Q: What surface does this 65-residue minibinder cover on its target, a DUF6438 domain-containing protein from an unclassified Sphingomonas?

Target: MKSIIKLACAVLWLSALGGCAKTTALPVLGHSTKDSKETIAWSVGPCFGFCPVYKVEVDGNGSVRFVGERHTAVLGKKVRKGGPDAYRAIETALAQHRPGTGATINTICEQKISDGSSYVLTWTRSDGTVTTLKHNRGCLSSRNTALNTALQTLPRQLGIEEWTSQVTRPEESRG

Starting binder: DYFRRRLYLERNGRRQYFYLIYRNGDYYMRFPGLSRRDIRLIRDFFRDNKDRYYYDRVRREFRAY

Folding the sequences together gives this model.
Amino acid sequence: MKSIIKLACAVLWLSALGGCAKTTALPVLGHSTKDSKETIAWSVGPCFGFCPVYKVEVDGNGSVRFVGERHTAVLGKKVRKGGPDAYRAIETALAQHRPGTGATINTICEQKISDGSSYVLTWTRSDGTVTTLKHNRGCLSSRNTALNTALQTLPRQLGIEEWTSQVTRPEESRG
Amino acid sequence: DYFRRRLYLERNGRRQYFYLIYRNGDYYMRFPGLSRRDIRLIRDFFRDNKDRYYYDRVRREFRAY
Repeated sequence: MKSIIKLACAVLWLSALGGCAKTTALPVLGHSTKDSKETIAWSVGPCFGFCPVYKVEVDGNGSVRFVGERHTAVLGKKVRKGGPDAYRAIETALAQHRPGTGATINTICEQKISDGSSYVLTWTRSDGTVTTLKHNRGCLSSRNTALNTALQTLPRQLGIEEWTSQVTRPEESRG
Repeated sequence: DYFRRRLYLERNGRRQYFYLIYRNGDYYMRFPGLSRRDIRLIRDFFRDNKDRYYYDRVRREFRAY
């Protein structure tokens, strides 16, 4: 029995080498690292008033995972299948604002109001590399106007605008 | 009923404070020492971001516009 297993392993190893030759299709996969789409996520922190507080995660297949924390029409977890078009829309909307891969960047802000929600955006690769952009919505600097506009439109682009819609719940409010 | 929140407009690390005030059913802002331009900038921000609020005397709660 053990001797037969040793001969079978040797034959399988020769067959594996032949199979490894067919693994030349792997170089095609190796050239398509951008086919492993990053997971794009963001969180919206509190303001003094009744700002929506929530988190969103969008994977490369366009699955949208939402968590409403405060003052959103939906509280708790909700999921929507937005498809590849939804993912592509937010990837495109955020592309010019994405930091260099693996970086953590705070937007430069020359003037701001203190009552703005903090945004944290992340792009996470399949290998675990995280790229992070931090931005305060209270930033009034003209250099950030495009970013502010892009952030305001993300819920509509994902078809979740009605989930994020502001709802006043004073018992849950924090100043 | 009295409620006051100190906020600021920051430029290049310098802060100019302003106040969000609720008193006896009235909601307003005070801008001590701020220029008309800066007051307009702050008011435009609160108008445009829909996270503004007021005290609703009927419902006895802060509400957003």

A: Mostly loops. The binder's first strand pairs with the backbone of target Glu110 to Ser114, while its hydrophobic side chains meet target Phe48, Phe50, Ile113 and Leu140. All structures and binding outcomes here are computed, with no experiment behind them.

Q: True or false: the binder mutations R5Y and F62L would boost predicted affinity.

A: False; it stays about level, so the starting design stands. Arg5 in the first strand gives up target Phe48, and position 62 in the second helix gives up target Phe50. The binder shifts, bringing its Tyr54 against target Phe50 and Pro170, which may compensate.

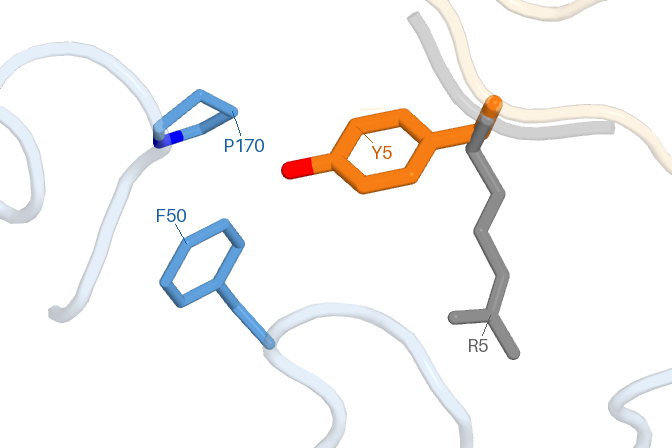
R5Y near target Phe50 and Pro170, with the old binder laid onto the new pose; in close-ups the old side chain is gray, the new orange and the target blue. Only one of the repeated predictions is pictured each time, with dashes for its possible hydrogen bonds; only those that persist from model to model count as bonds in the text.

Q: With Y8N and A64H, would you expect a stronger or weaker binder?

A: Weaker, so neither is kept. Asn8 preserves the strand's hydrogen bonds to target Ser114 but lacks the tyrosine ring that lay against it. His64 loses a faint touch on target Gln166.

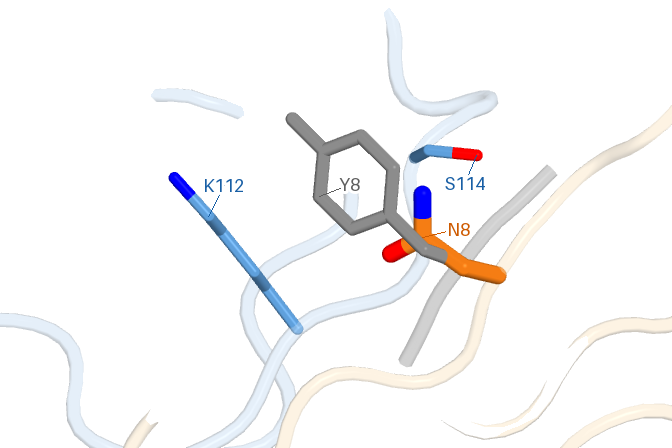
Y8N beside target Lys112 and Ser114.

Q: I'm tempted to drop F45Y with R63D. Would that mean missing a better binder?

A: Yes, predicted binding improves, making this the best design so far. Tyr45 in the first helix covers target Ile113, Gly138 and Leu140 as phenylalanine did, and position 63 stays off the interface. Elsewhere, binder Asp51 and Arg52 gain hydrogen bonds to target Gln166 and Phe50, respectively. Neither mutation can be credited alone.

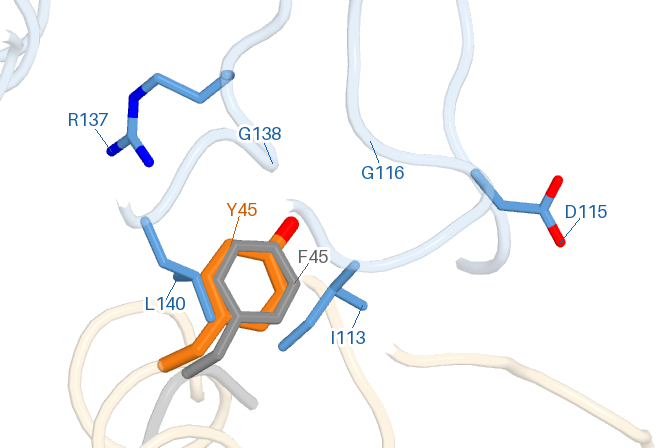
F45Y among target Ile113, Gly138 and Leu140.

Q: Do L41M and I42L leave predicted binding better or worse than the best design so far?

A: Worse. In the first helix, Met41 rests more fully on target Gln111 and Leu140, and Leu42 still meets target Ile113. Binder Tyr53 loses target Phe48, but the local contacts don't explain the decline.

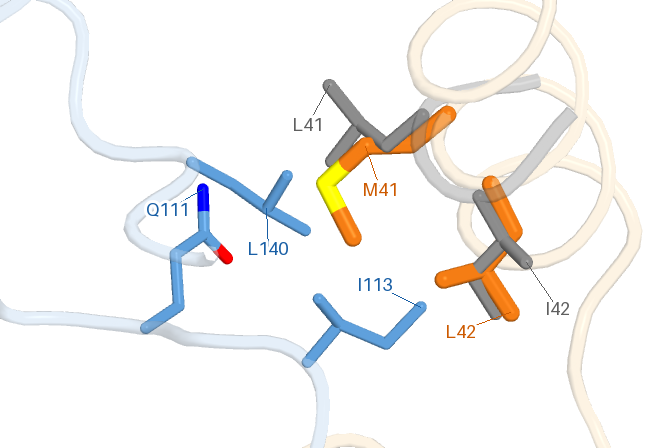
L41M and I42L beside target Gln111, Ile113 and Leu140.

Q: Do R5N and R11L impair predicted binding?

A: Yes, severely. Arg5 by now forms a salt bridge with target Asp115, which neutral asparagine cannot replace. Leu11 touches target Gln111 but cannot hydrogen-bond to it as arginine did. Both polar losses along the first strand may matter.

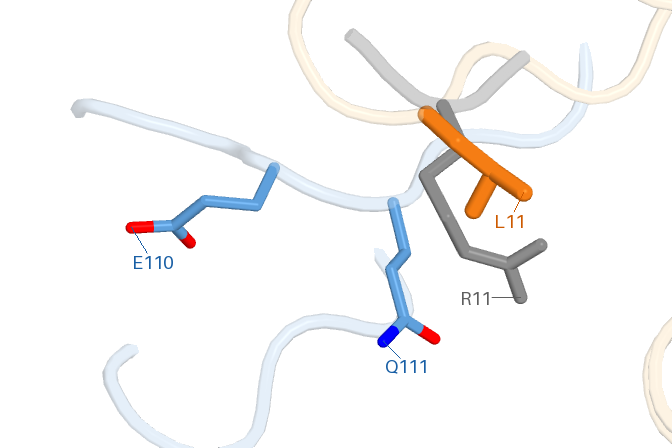
R11L beside target Glu110 and Gln111.

Q: True or false: L7M with Y45F would raise predicted affinity.

A: True, and this becomes the best design so far. Met7 only grazes target Phe48, Ser114 and Asp115, where leucine sat against Phe48. Restoring Phe45 keeps the same hydrophobic contacts, so the hydroxyl looks dispensable. The gain may come from binder Arg52, now hydrogen-bonded to target Cys51 and Gln166, and binder Asp51, now against target Pro170.

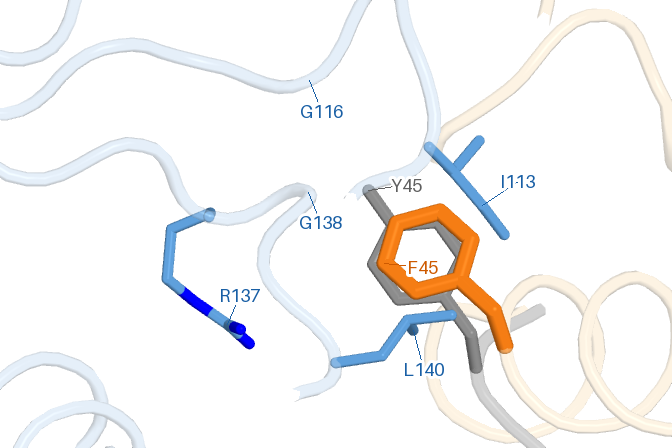
Y45F among target Ile113, Gly138 and Leu140.

Q: Would F3Y and M7F make the modelled binding stronger or weaker?

A: Weaker. Tyr3 trades a light touch on target Phe48 for target Ser173, and Phe7 lies against target Phe48 and Asp115. But binder Asp51 and Arg52 lose their newly gained contacts, so a rigid ring here may disturb the fit farther along.

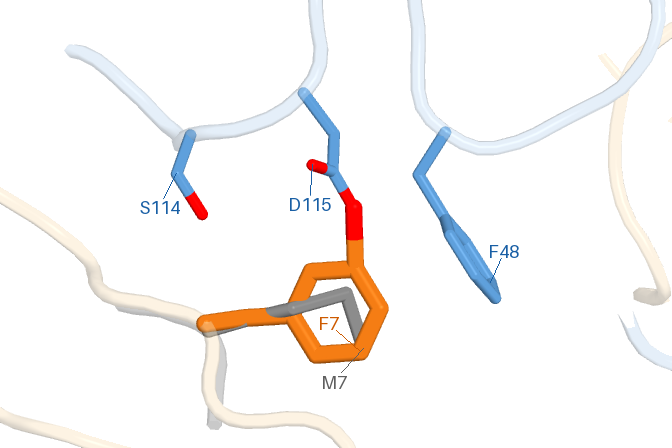
M7F beside target Phe48, Ser114 and Asp115.

Q: Would skipping D51T with Y53K mean missing a better binder?

A: No, predicted binding declines. Asp51, in the loop between the helices, had a salt bridge to target Arg169 and contacts with Gln166 and Pro170; threonine instead hydrogen-bonds to target Arg137. Lys53 abandons the tyrosine's place against target Cys47, Cys51 and Gly116. The binder shifts, and its Arg52 loses backbone pairing.

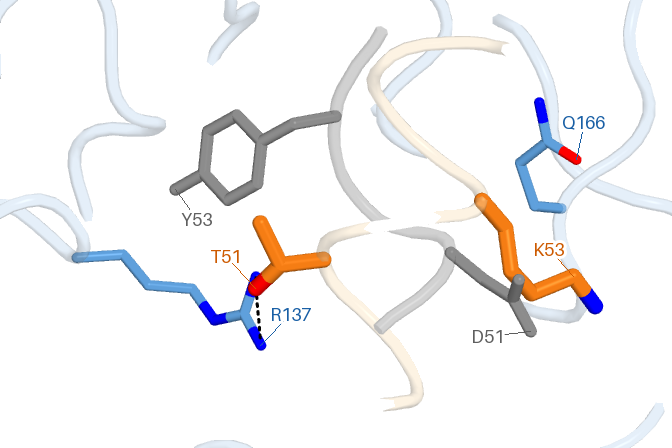
D51T and Y53K near target Arg137 and Gln166, with the old binder laid onto the new pose.

Q: Tell me whether F3N with Y27F is expected to bind better or worse.

A: Worse. Asn3 meets target Phe48, and Phe27 brings the third strand against target Phe48, Gly49, Phe50 and Arg174. The binder moves, however, and its Asp51 loses the salt bridge. The added hydrophobic contact apparently fails to repay what is displaced.

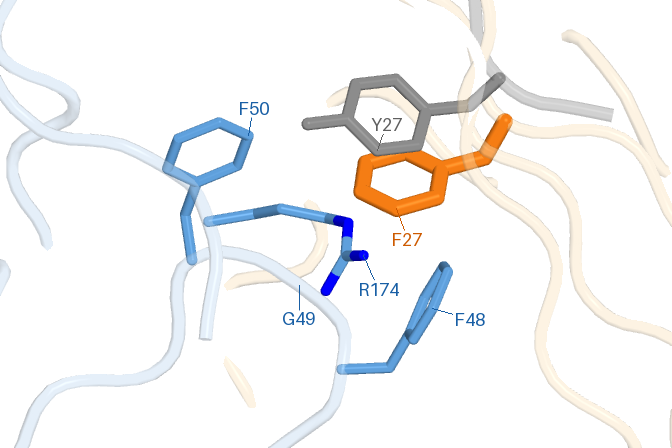
Y27F with target Phe48, Gly49, Phe50 and Arg174, the old binder laid onto the new pose.

Q: Do Y8N and R52Y harm binding in the model?

A: Yes, greatly. Asn8 finds hydrogen bonds to target Asp115 but again lacks the ring against Ser114. Tyr52, starting the second helix, lies against target Cys51, Pro52 and Gln166, yet forfeits arginine's hydrogen bonds to Cys51 and Gln166. Binder Asp51 also loses its salt bridge.

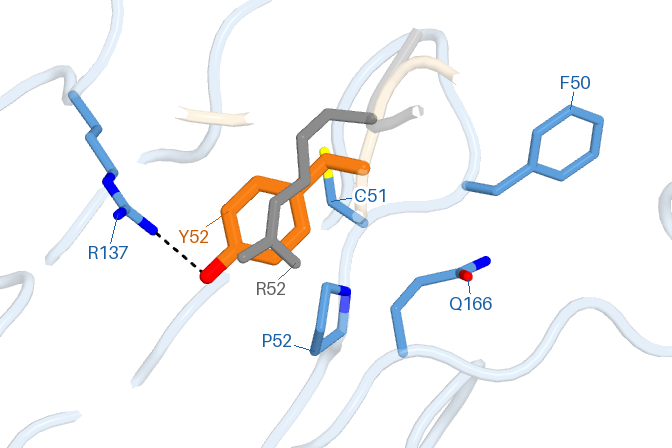
R52Y among target Phe50, Cys51, Pro52 and Gln166.

Q: True or false: Y8H with Y54N would boost predicted affinity.

A: False; it falls sharply. His8 retains tyrosine's contacts with target Ser114, which points suspicion at position 54. Tyr54 paired with the backbone of target Phe48 and covered Phe48, Gly49 and Phe50, whereas small, polar asparagine merely brushes target Pro170.

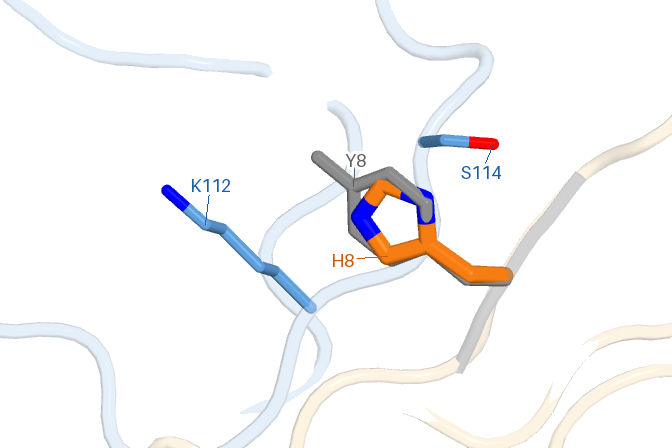
Y8H beside target Lys112 and Ser114.

Q: If M7N and D51T were made, would predicted binding be stronger or weaker?

A: Much weaker. Asn7 gains a hydrogen bond to target Ser114, but Thr51 only skims target Cys47, Phe48 and Cys51. As in the earlier D51T trial, the binder shifts and its Arg52 loses backbone pairing, suggesting that threonine's branched side chain suits this loop poorly.

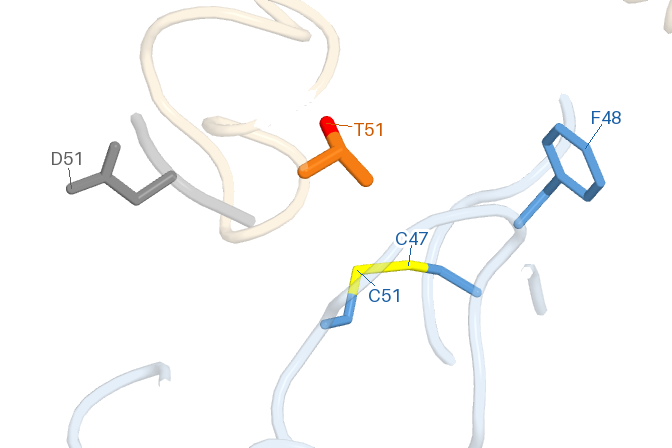
D51T near target Cys47, Phe48 and Cys51, with the old binder laid onto the new pose.

Q: Suppose I set aside M7F with D56R. Am I losing a better binder?

A: No, binding is predicted to weaken. Phe7 again meets target Phe48 and Asp115, while binder Leu20 loses Phe48, perhaps through crowding. In the second helix, Arg56 makes only glancing contact with target Pro170, where aspartate sat closely.

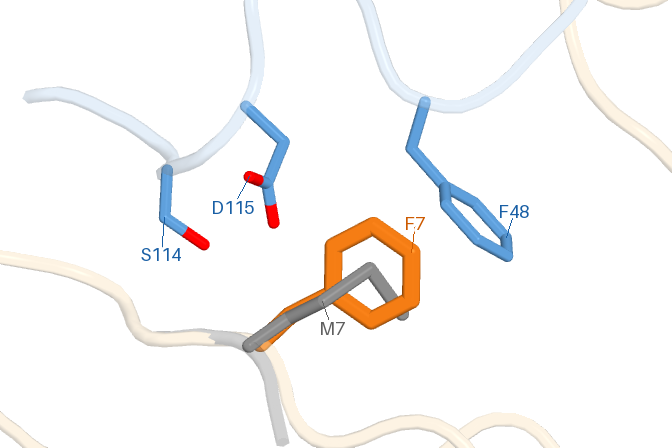
M7F beside target Phe48, Ser114 and Asp115.

Q: Do F45L and Y54W leave modelled binding better or worse?

A: Far worse. Leu45 still reaches target Ile113, Gly138 and Leu140. Trp54 keeps target Phe48 and Gly49 but loses Phe50 and the backbone bond to Phe48, and the binder shifts. Both a smaller and a larger residue at 54 have now lost that bond, suggesting a fit specific to tyrosine's shape.

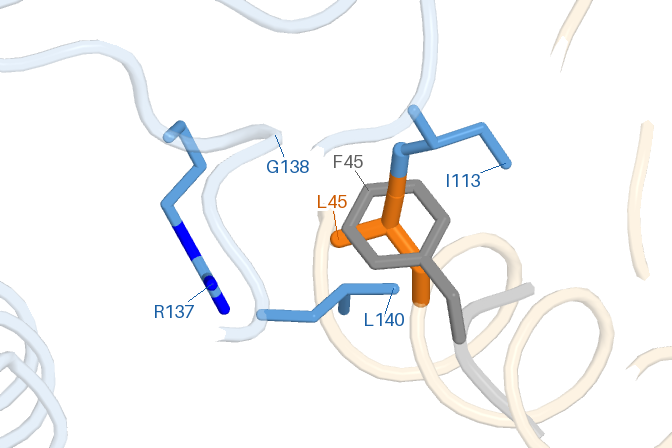
F45L among target Ile113, Gly138 and Leu140.

Q: Is predicted binding impaired by D51N with Y53M?

A: Yes. Asn51 keeps the hydrogen bond to target Gln166 but, being uncharged, loses the Arg169 salt bridge, along with Pro170. Met53 holds target Cys47 and Cys51 but not Gly116. Either the charge or the ring could account for it.

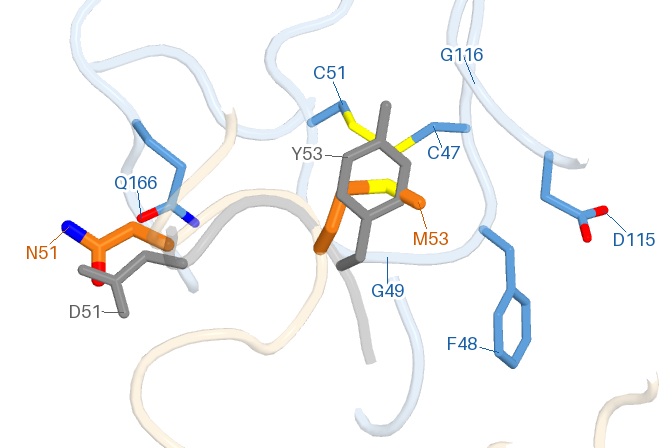
D51N and Y53M near target Cys47, Cys51, Gly116 and Gln166.

Q: True or false: R5F with R57Y would increase predicted affinity.

A: False; it drops steeply. Phe5 keeps target Phe48 but cannot form the salt bridge to Asp115. Arg57 in the second helix touched target Phe50 and hydrogen-bonded to Pro170 and Ser173; tyrosine makes no lasting contact, and the binder shifts.

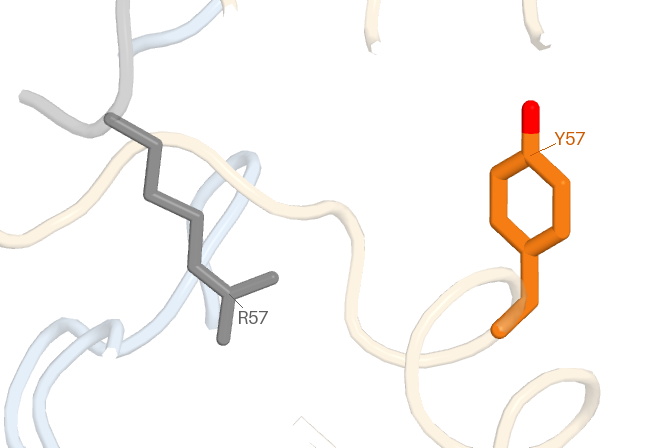
R57Y, with the old binder laid onto the new pose and no target residue close enough to draw.

Q: Would you expect M7F with E61F to bind more strongly or more weakly?

A: More weakly. Position 61 stays clear of the target either way. Phe7 meets target Phe48 and Asp115, and, as in every M7F trial, binder Asp51 loses target Pro170 and binder Arg52 its bond to target Cys51. That recurrence implicates the phenylalanine.

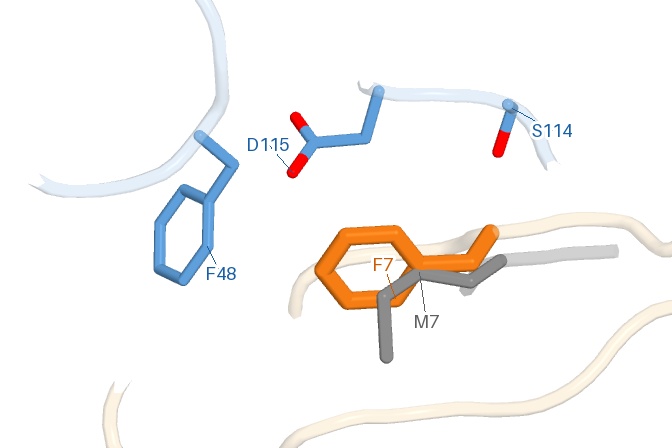
M7F beside target Phe48, Ser114 and Asp115.

Q: I'm tempted to drop N49Q with K50G. Would I miss a better binder?

A: Yes, it is predicted to bind better, and both mutations are kept. At the first helix's end, Asn49 only brushed target Arg137, while the longer glutamine reaches target Cys47 and Cys51. Gly50 lightly meets target Phe50 to Pro52, which lysine did not, and its flexibility may let the loop settle. The binder shifts, bringing its Phe18 onto target Ile113, and improves despite losing the Asp51 salt bridge.

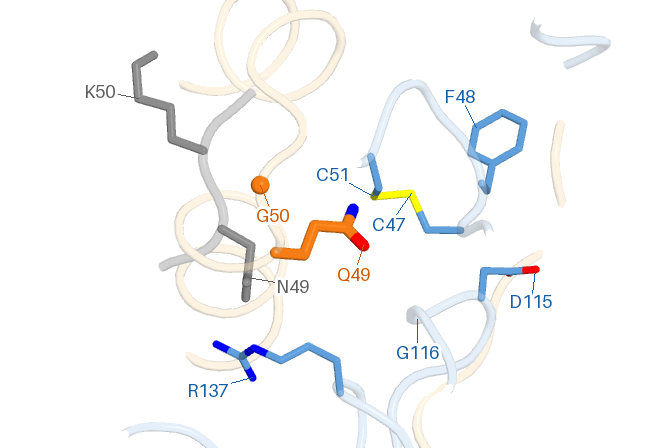
N49Q and K50G near target Cys47, Phe48, Cys51 and Arg137.

Q: Which design comes out best overall?

A: That one, carrying L7M, N49Q, K50G and R63D. Its predicted binding is far better than the start's, with a confidently modelled interface.

Final binder: DYFRRRMYLERNGRRQYFYLIYRNGDYYMRFPGLSRRDIRLIRDFFRDQGDRYYYDRVRREFDAY

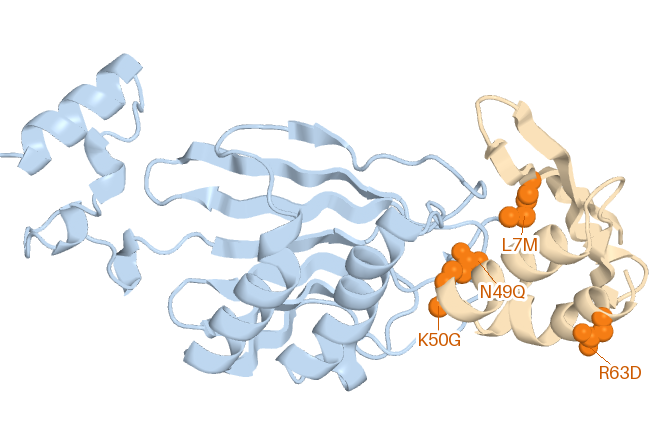
The final complex, with the target pale blue, the binder pale orange and side chains that differ from the start as orange spheres.

Q: What does this target want from a binder?

A: The predictions favor a strand paired with target Lys112 and Ser114, carrying Tyr8 against Ser114, Arg5 for a salt bridge to target Asp115, Arg11 to hydrogen-bond with target Gln111, and flexible Met7. Hydrophobic binder residues Phe18, Leu41, Ile42 and Phe45 cover the patch around target Ile113 and Leu140, with tyrosine also tolerated at 45.

Against the target's Cys47 to Cys51 loop, they favor binder Leu20, Gln49 followed by Gly50, and the rings of Tyr53 and Tyr54. Binder Asp51 ends up hydrogen-bonded to the backbone of target Phe50, so its earlier salt bridge appears optional.

They disfavor phenylalanine at binder position 7, threonine at 51, and replacing Tyr8 or Tyr54, though every mutation came paired and the blame is inferred. Above all, they argue against adding local contact at the cost of backbone hydrogen bonds elsewhere.